Biochemist: The target is a bacterial CoA-binding domain-containing protein.

Target sequence: MQTETSSFIAILGISDNEDRYSYKAYKKLLENGYKNLIGITPKNISLPAIETVKTLAEIKKPIHTLTIYLSHDKLDDLTESIIKLSPKRIIFNPGTENEKLIKKVTSHNIEIIRGCTLVLLSTDQF

Starting binder: LEETIRFLRSQVRDEEERRALERFIREFREILRDLEALQEREEEEEEDEDEYDGYIREALIFYFRRLVLRYLRRLRRRR

In silico complex, binder last:
Amino acid sequence: MQTETSSFIAILGISDNEDRYSYKAYKKLLENGYKNLIGITPKNISLPAIETVKTLAEIKKPIHTLTIYLSHDKLDDLTESIIKLSPKRIIFNPGTENEKLIKKVTSHNIEIIRGCTLVLLSTDQF
Amino acid sequence: LEETIRFLRSQVRDEEERRALERFIREFREILRDLEALQEREEEEEEDEDEYDGYIREALIFYFRRLVLRYLRRLRRRR
């Protein structure tokens, strides 16, 4: 039911600002035992226990879950990179739902969740 | 929120479900408290990034209710 803690989890739009949900998700994932975290941000940031890269193309690990923390209008240019990454599932957190991207990834057999990563973690359903 | 919690508590059938529900409620209240604090800071500071943090309280409450009911159904199908 739950995603195995050995799985690789990618956080698109990771932030080092403690007030952002992407940061809270990273902390909650660590608290829940997920050690294989990769964050994507164009910013030059450093956070404990998570590797950060500037683009999706830099990710060389097989990603189980991609959780998205970018506003929906910033996802248009990332569609092909997301398809190429080919995660087993994508979580569209509130406000990140891009319908064109959702249709495209669904046609490539990538599971989608319109939800909230924090609520999934808090109810043991991540 | 309190109406949703009252409803969910009425759906519990045994002690295992009750303990899980109470833990879920405790953690969900924390999520909502963090949302309220985030929204207050944005109003004061007017900081914007590419990151999305819009207010969605009622949507989160509805989503939480759906996930808890799903959890209970899955737990009950154990055999």

Structural biologist: All structures and outcomes here are computed predictions, not measurements from an assay.

Biochemist: Does the first candidate, with binder swaps Y52N+Y71R, tend to improve or spoil binding?

Structural biologist: It tends to spoil predicted binding. In the binder's loop, Y52 lies against target P94 and G95, whereas the smaller asparagine finds no lasting partner. R71, in helix 3, rests on target Q125, but binder Y63 shifts from target C116 and V119 to R114. Lost packing may be the cost, though either swap could be responsible.

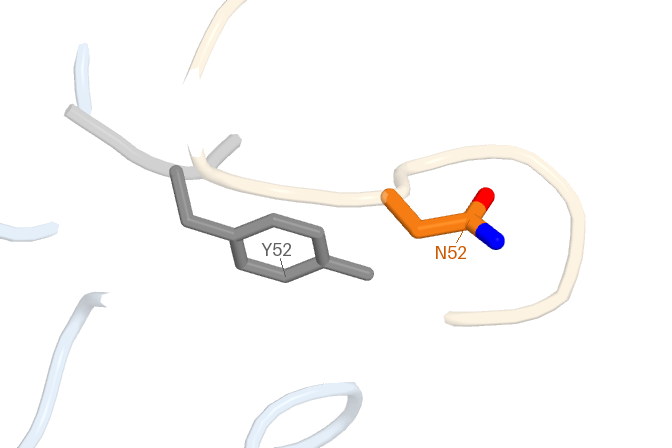
Y52N, with the old binder laid onto the new pose: old side chains are gray, new ones orange and target residues blue, though none is near enough to draw here. Here and below, any dashes link polar atoms that lie close in one sampled model; some don't hold up in repeat predictions, and the text doesn't count them.

Biochemist: Would Y52N+F62Y be a stronger or a weaker candidate?

Structural biologist: Weaker, the prediction suggests. Position 52 again lets go of target P94 and G95, while position 62 in helix 3 makes no consistent contact with either ring. Suspicion falls on losing Y52, but that swap isn't isolated.

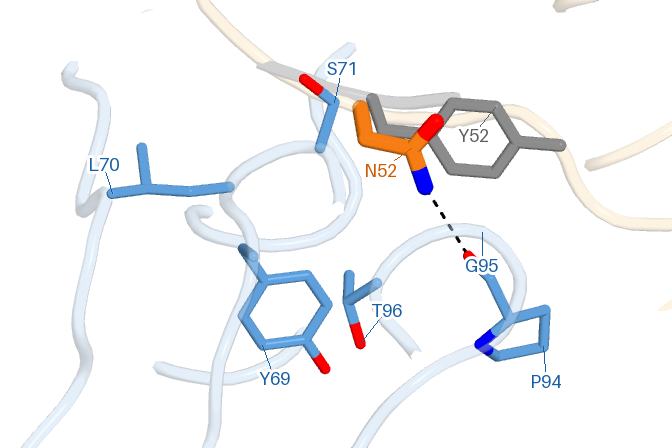
Y52N beside target Y69, S71, P94, G95 and T96.

Biochemist: Is R23Y+F24L predicted to be the better binder?

Structural biologist: No, predicted far worse, with no reliable placement on the target. In helix 2, R23 forms a salt bridge with target D124, and F24 covers target S122 and T123. Tyrosine lacks the charge and leucine the broad ring, so either loss could matter.

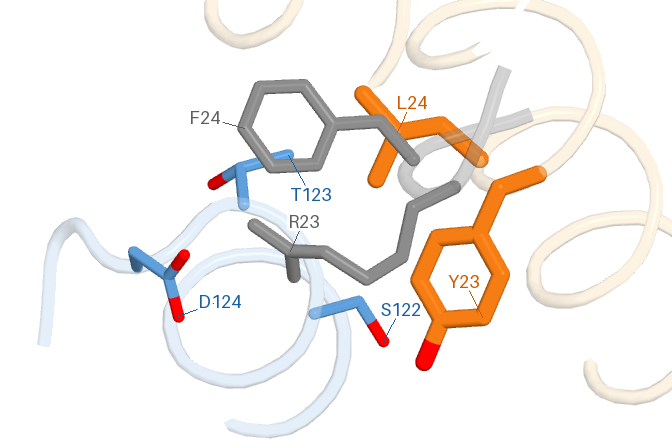
R23Y+F24L with target S122, T123 and D124.

Biochemist: Does E40A+Y52N undermine what the running best, still the starting design, does well?

Structural biologist: No, it is predicted to build on it, and becomes the running best. Position 40 in helix 2 has no regular target partner before or after, and N52 only grazes the target around P94. Alanine favors helices, which might help, but the contacts don't explain the gain or why Y52N fares differently in this pairing.

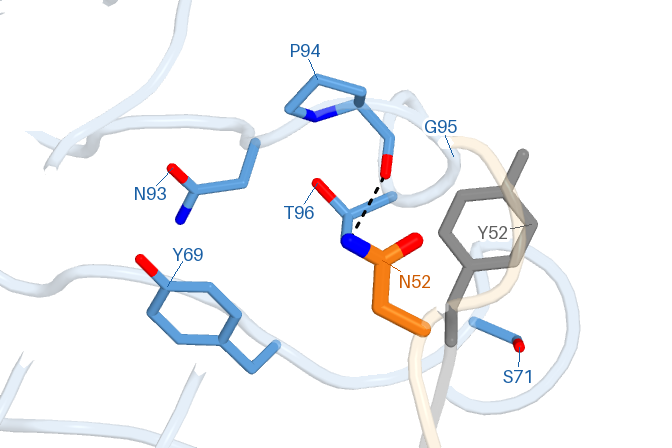
Y52N near target Y69, S71 and N93 through T96.

Biochemist: With E40A+Y52N carried forward, does I31S+E51D improve or spoil binding?

Structural biologist: It is predicted to spoil it badly, leaving no dependable pose. I31 in helix 2 sits against target L118 and V119, a hydrophobic patch that a small, polar serine would probably cover poorly. Loop residue E51 only brushes target Y69 and S71, making I31S the likelier, though unproven, cause.

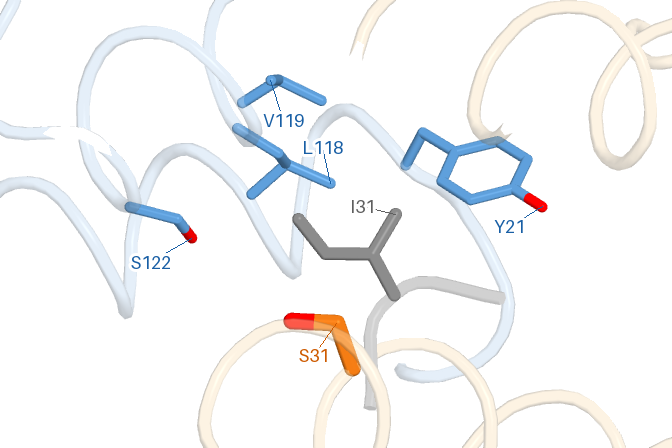
I31S with target Y21, L118, V119 and S122.

Biochemist: Would D34E+D48Q bind more strongly or more weakly?

Structural biologist: Far more weakly, by prediction, and its position on the target is uncertain. D34 in helix 2 touches target Y21 and forms a salt bridge with target K24, while loop residue D48 has no stable contact. Glutamate keeps the charge but adds length, and glutamine removes a charge. The contacts don't account for so large a drop.

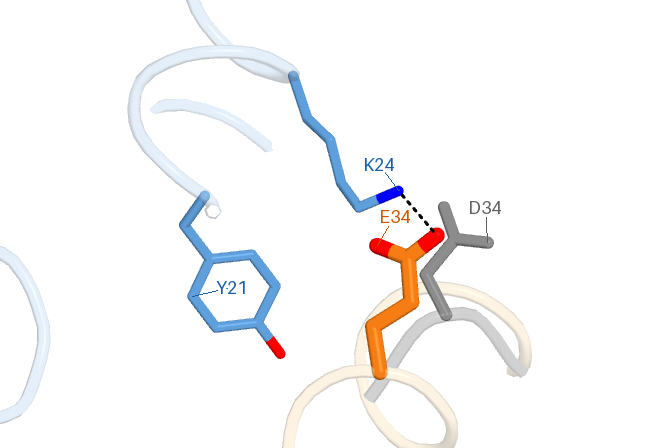
D34E beside target Y21 and K24.

Biochemist: Is F28D+Y55E predicted to bind better?

Structural biologist: No, predicted far worse, without a trustworthy pose. In the running best, F28 in helix 2 meets target V119, and loop residue Y55 lies against target Y21 and P94. Both swaps replace a ring with a carboxylate, which is probably costly to bury against such nonpolar surfaces.

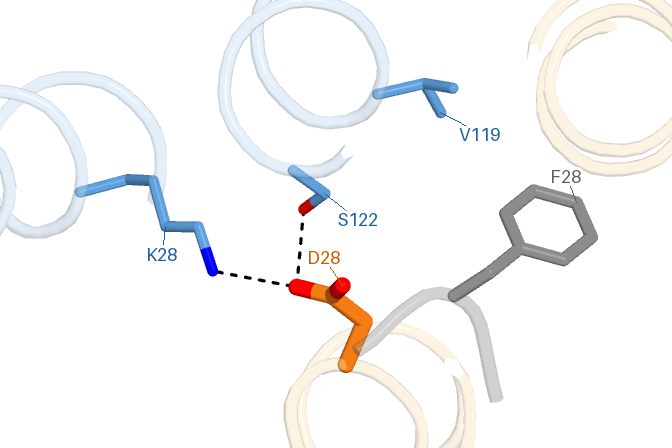
F28D with target K28, V119 and S122.

Biochemist: Does D34E+L67H undermine the running best?

Structural biologist: Yes, severely, in the prediction. E34 keeps the salt bridge to target K24 but leaves target Y21. In helix 3, H67 still reaches target V119 and L120, though histidine is more polar than leucine and may suit them less. Binder I31 also loses target Y21 and V119, so the fit seems disturbed beyond the swapped sites.

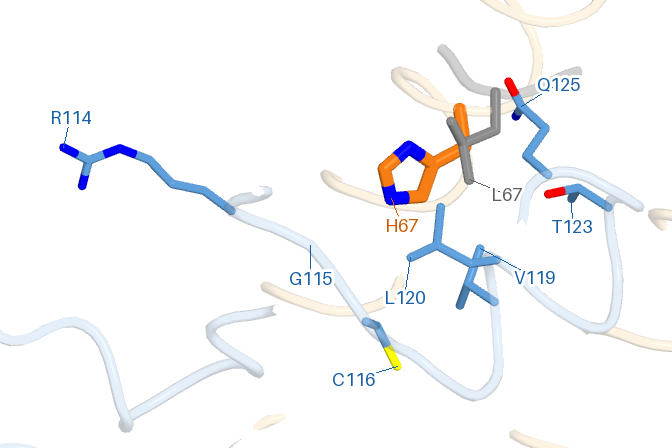
L67H among target V119, L120, T123 and Q125.

Biochemist: Does E46Q+Y55W tend to improve binding or spoil it?

Structural biologist: It spoils predicted binding by a wide margin. Loop position 46 has no lasting contact either way, while W55 gives up the tyrosine's hold on target Y21 and P94. Perhaps the larger ring cannot fit there.

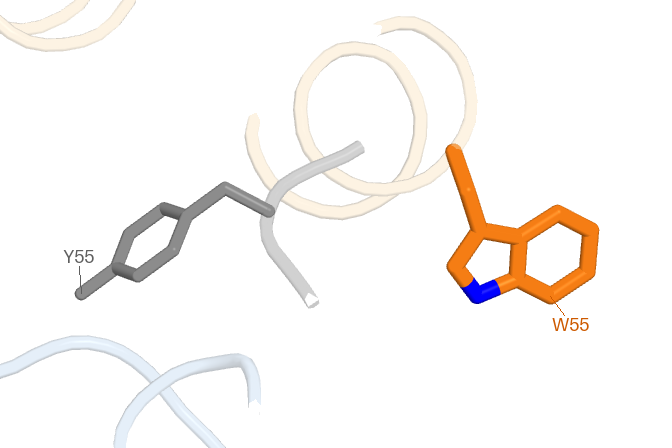
Y55W, with the old binder laid onto the new pose and no target residue close enough to draw.

Biochemist: Would Y55I+L60D be a stronger or a weaker candidate?

Structural biologist: Much weaker, as modelled, with no convincing placement. Isoleucine removes the ring that meets target Y21 and P94, and aspartate puts a charge where L60, in helix 3, rests on target C116. Either could disrupt this largely nonpolar packing.

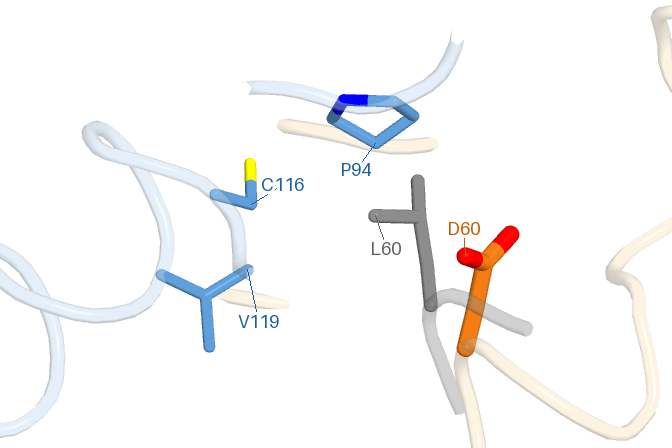
L60D, with the variant laid onto the earlier design's pose, near target P94, C116 and V119.

Biochemist: Is L67F+R74P predicted to be the better binder?

Structural biologist: No, predicted far worse. F67 keeps target V119 and L120 and adds G115, but binder Y63 loses target C116 and V119, possibly through crowding. R74 only skims target M1 and Q125, and proline holds neither. Lacking a backbone amide hydrogen, it may also distort helix 3.

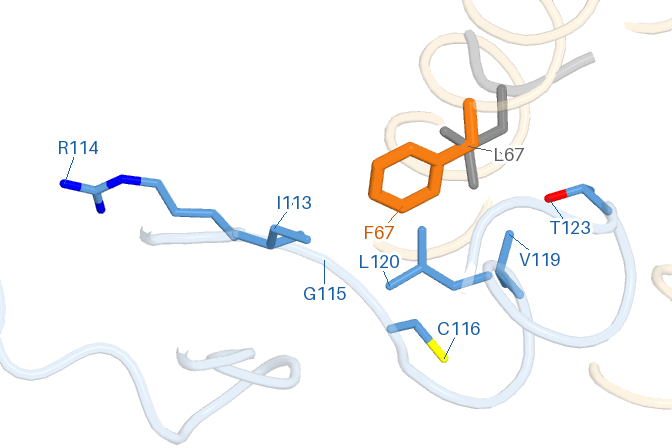
L67F with target G115, C116, V119 and L120.

Biochemist: Does F24M+L35V undermine what the running best does well?

Structural biologist: Yes, the predicted loss is large. In helix 2, M24 retains target T123 but loses S122. V35 still touches target Y21, without the backbone hydrogen bond seen with leucine. New hydrogen bonds to target S122 and K74 apparently don't compensate. Methionine's flexibility and valine's poorer fit in helices could both contribute.

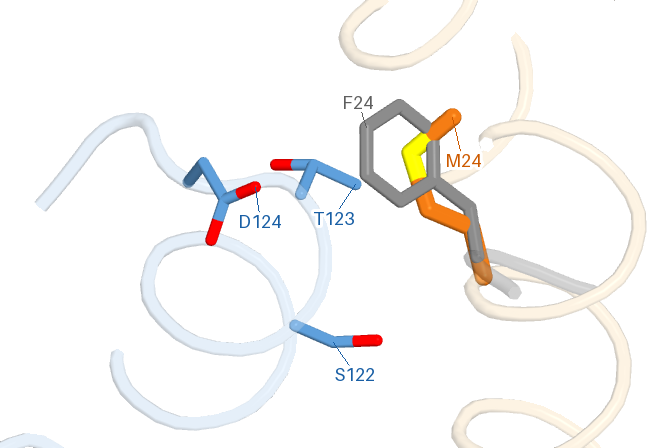
F24M beside target S122, T123 and D124.

Biochemist: Does D53E+A59W tend to improve or spoil binding?

Structural biologist: It tends to improve predicted binding, and becomes the running best. Neither old residue engages the target steadily. Now loop residue E53 forms a salt bridge with target R20, plausibly through its longer reach, and W59 in helix 3 spreads over target P94 and G115. Proline and glycine offer surfaces that suit a broad ring, though the credit can't be divided between the swaps.

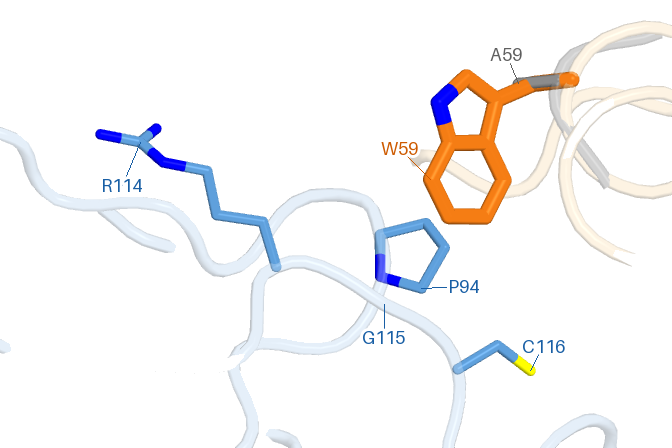
A59W with target P94, R114, G115 and C116.

Biochemist: With D53E+A59W also carried forward, would F24M+L35V be stronger or weaker?

Structural biologist: Again far weaker, by prediction. F24 here touches target T123 and D124, and methionine keeps only T123. V35 preserves its contacts with target Y21, yet binder E53 loses target R20, and binder Y55 loses target Y21 and P94. Changes in helix 2 seem to carry through to the loop.

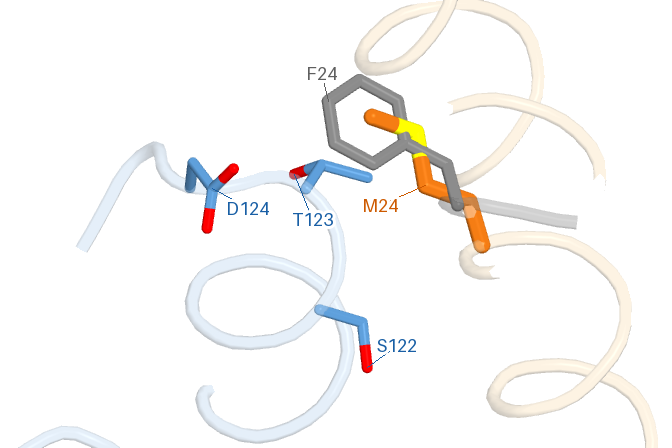
F24M near target S122, T123 and D124.

Biochemist: Is L60E+Y71N predicted to bind better?

Structural biologist: No, predicted far worse, and no pose is credible. Binder L60 sits on target C116, while Y71 only grazes target T123 and Q125. Both acids tried at position 60 accompany large losses, suggesting it needs a nonpolar side chain, although neither is tried alone.

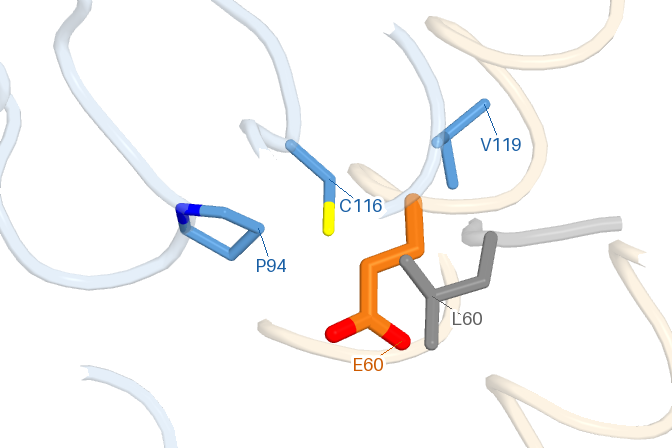
L60E with target P94, C116 and V119.

Biochemist: Does L38A+I56D undermine the running best?

Structural biologist: No, it is predicted to keep pace, and the running best stays unchanged. L38 in helix 2 just brushes target D19 and Y21, and alanine settles against D19. Loop position 56 has no persistent contact either way. Contacts elsewhere come and go, but both sites seem tolerant in this design.

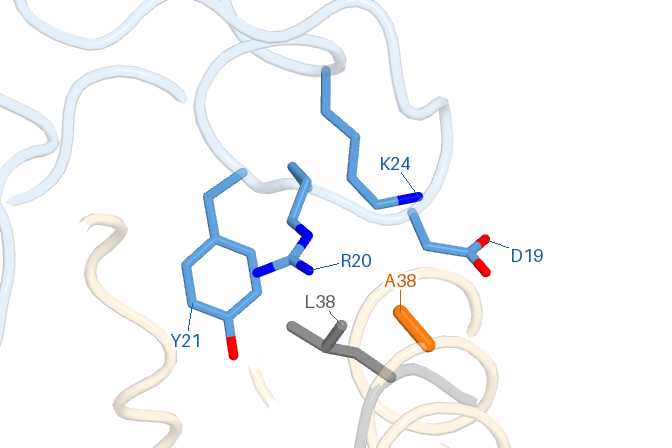
L38A beside target D19, R20, Y21 and K24.

Biochemist: Does F24M+R66T improve or spoil binding?

Structural biologist: It tends to spoil predicted binding. M24 keeps target T123 but loses D124, and binder E53 and Y55 again lose their partners. Position 66 in helix 3 has no steady partner before or after. Seeing these losses without L35V points toward F24M, without proving it.

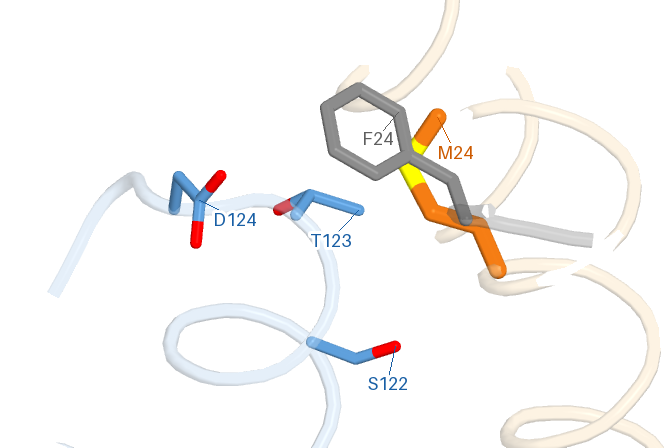
F24M with target S122, T123 and D124.

Biochemist: Which design is best overall?

Structural biologist: The one carrying E40A+Y52N+D53E+A59W. It is predicted to bind far better than the start, with a confidently modelled interface.

Final binder: LEETIRFLRSQVRDEEERRALERFIREFREILRDLEALQAREEEEEEDEDENEGYIREWLIFYFRRLVLRYLRRLRRRR

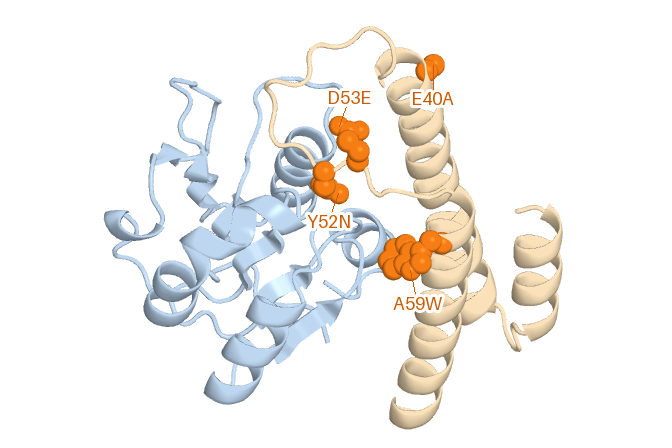
The whole final complex, with the target pale blue, the binder pale orange and the side chains of E40A+Y52N+D53E+A59W as orange spheres.

Biochemist: What does this target want from a binder?

Structural biologist: The predictions favor a nonpolar core, with binder F28, I31, L60, Y63, F64 and L67 covering the target around C116, L118, V119 and L120. They favor particular rings beside it: F24 on target T123 and D124, Y55 on target Y21 and P94, and W59 on target P94 and G115. Binder L35 also holds target Y21. Around the edge, opposite charges pair binder R23 with target D124, E27 with target K28, D34 with target K24, R41 with target D19 and E53 with target R20.

Since the swaps come in pairs, rules for single positions remain inferences. Still, the predictions argue against polar or charged residues in the core, replacing the rings at 24 and 55, and proline in helix 3. Even mild swaps such as D34E and L35V look risky. They favor keeping that packing intact while reaching for nearby target surface from positions that aren't yet engaged.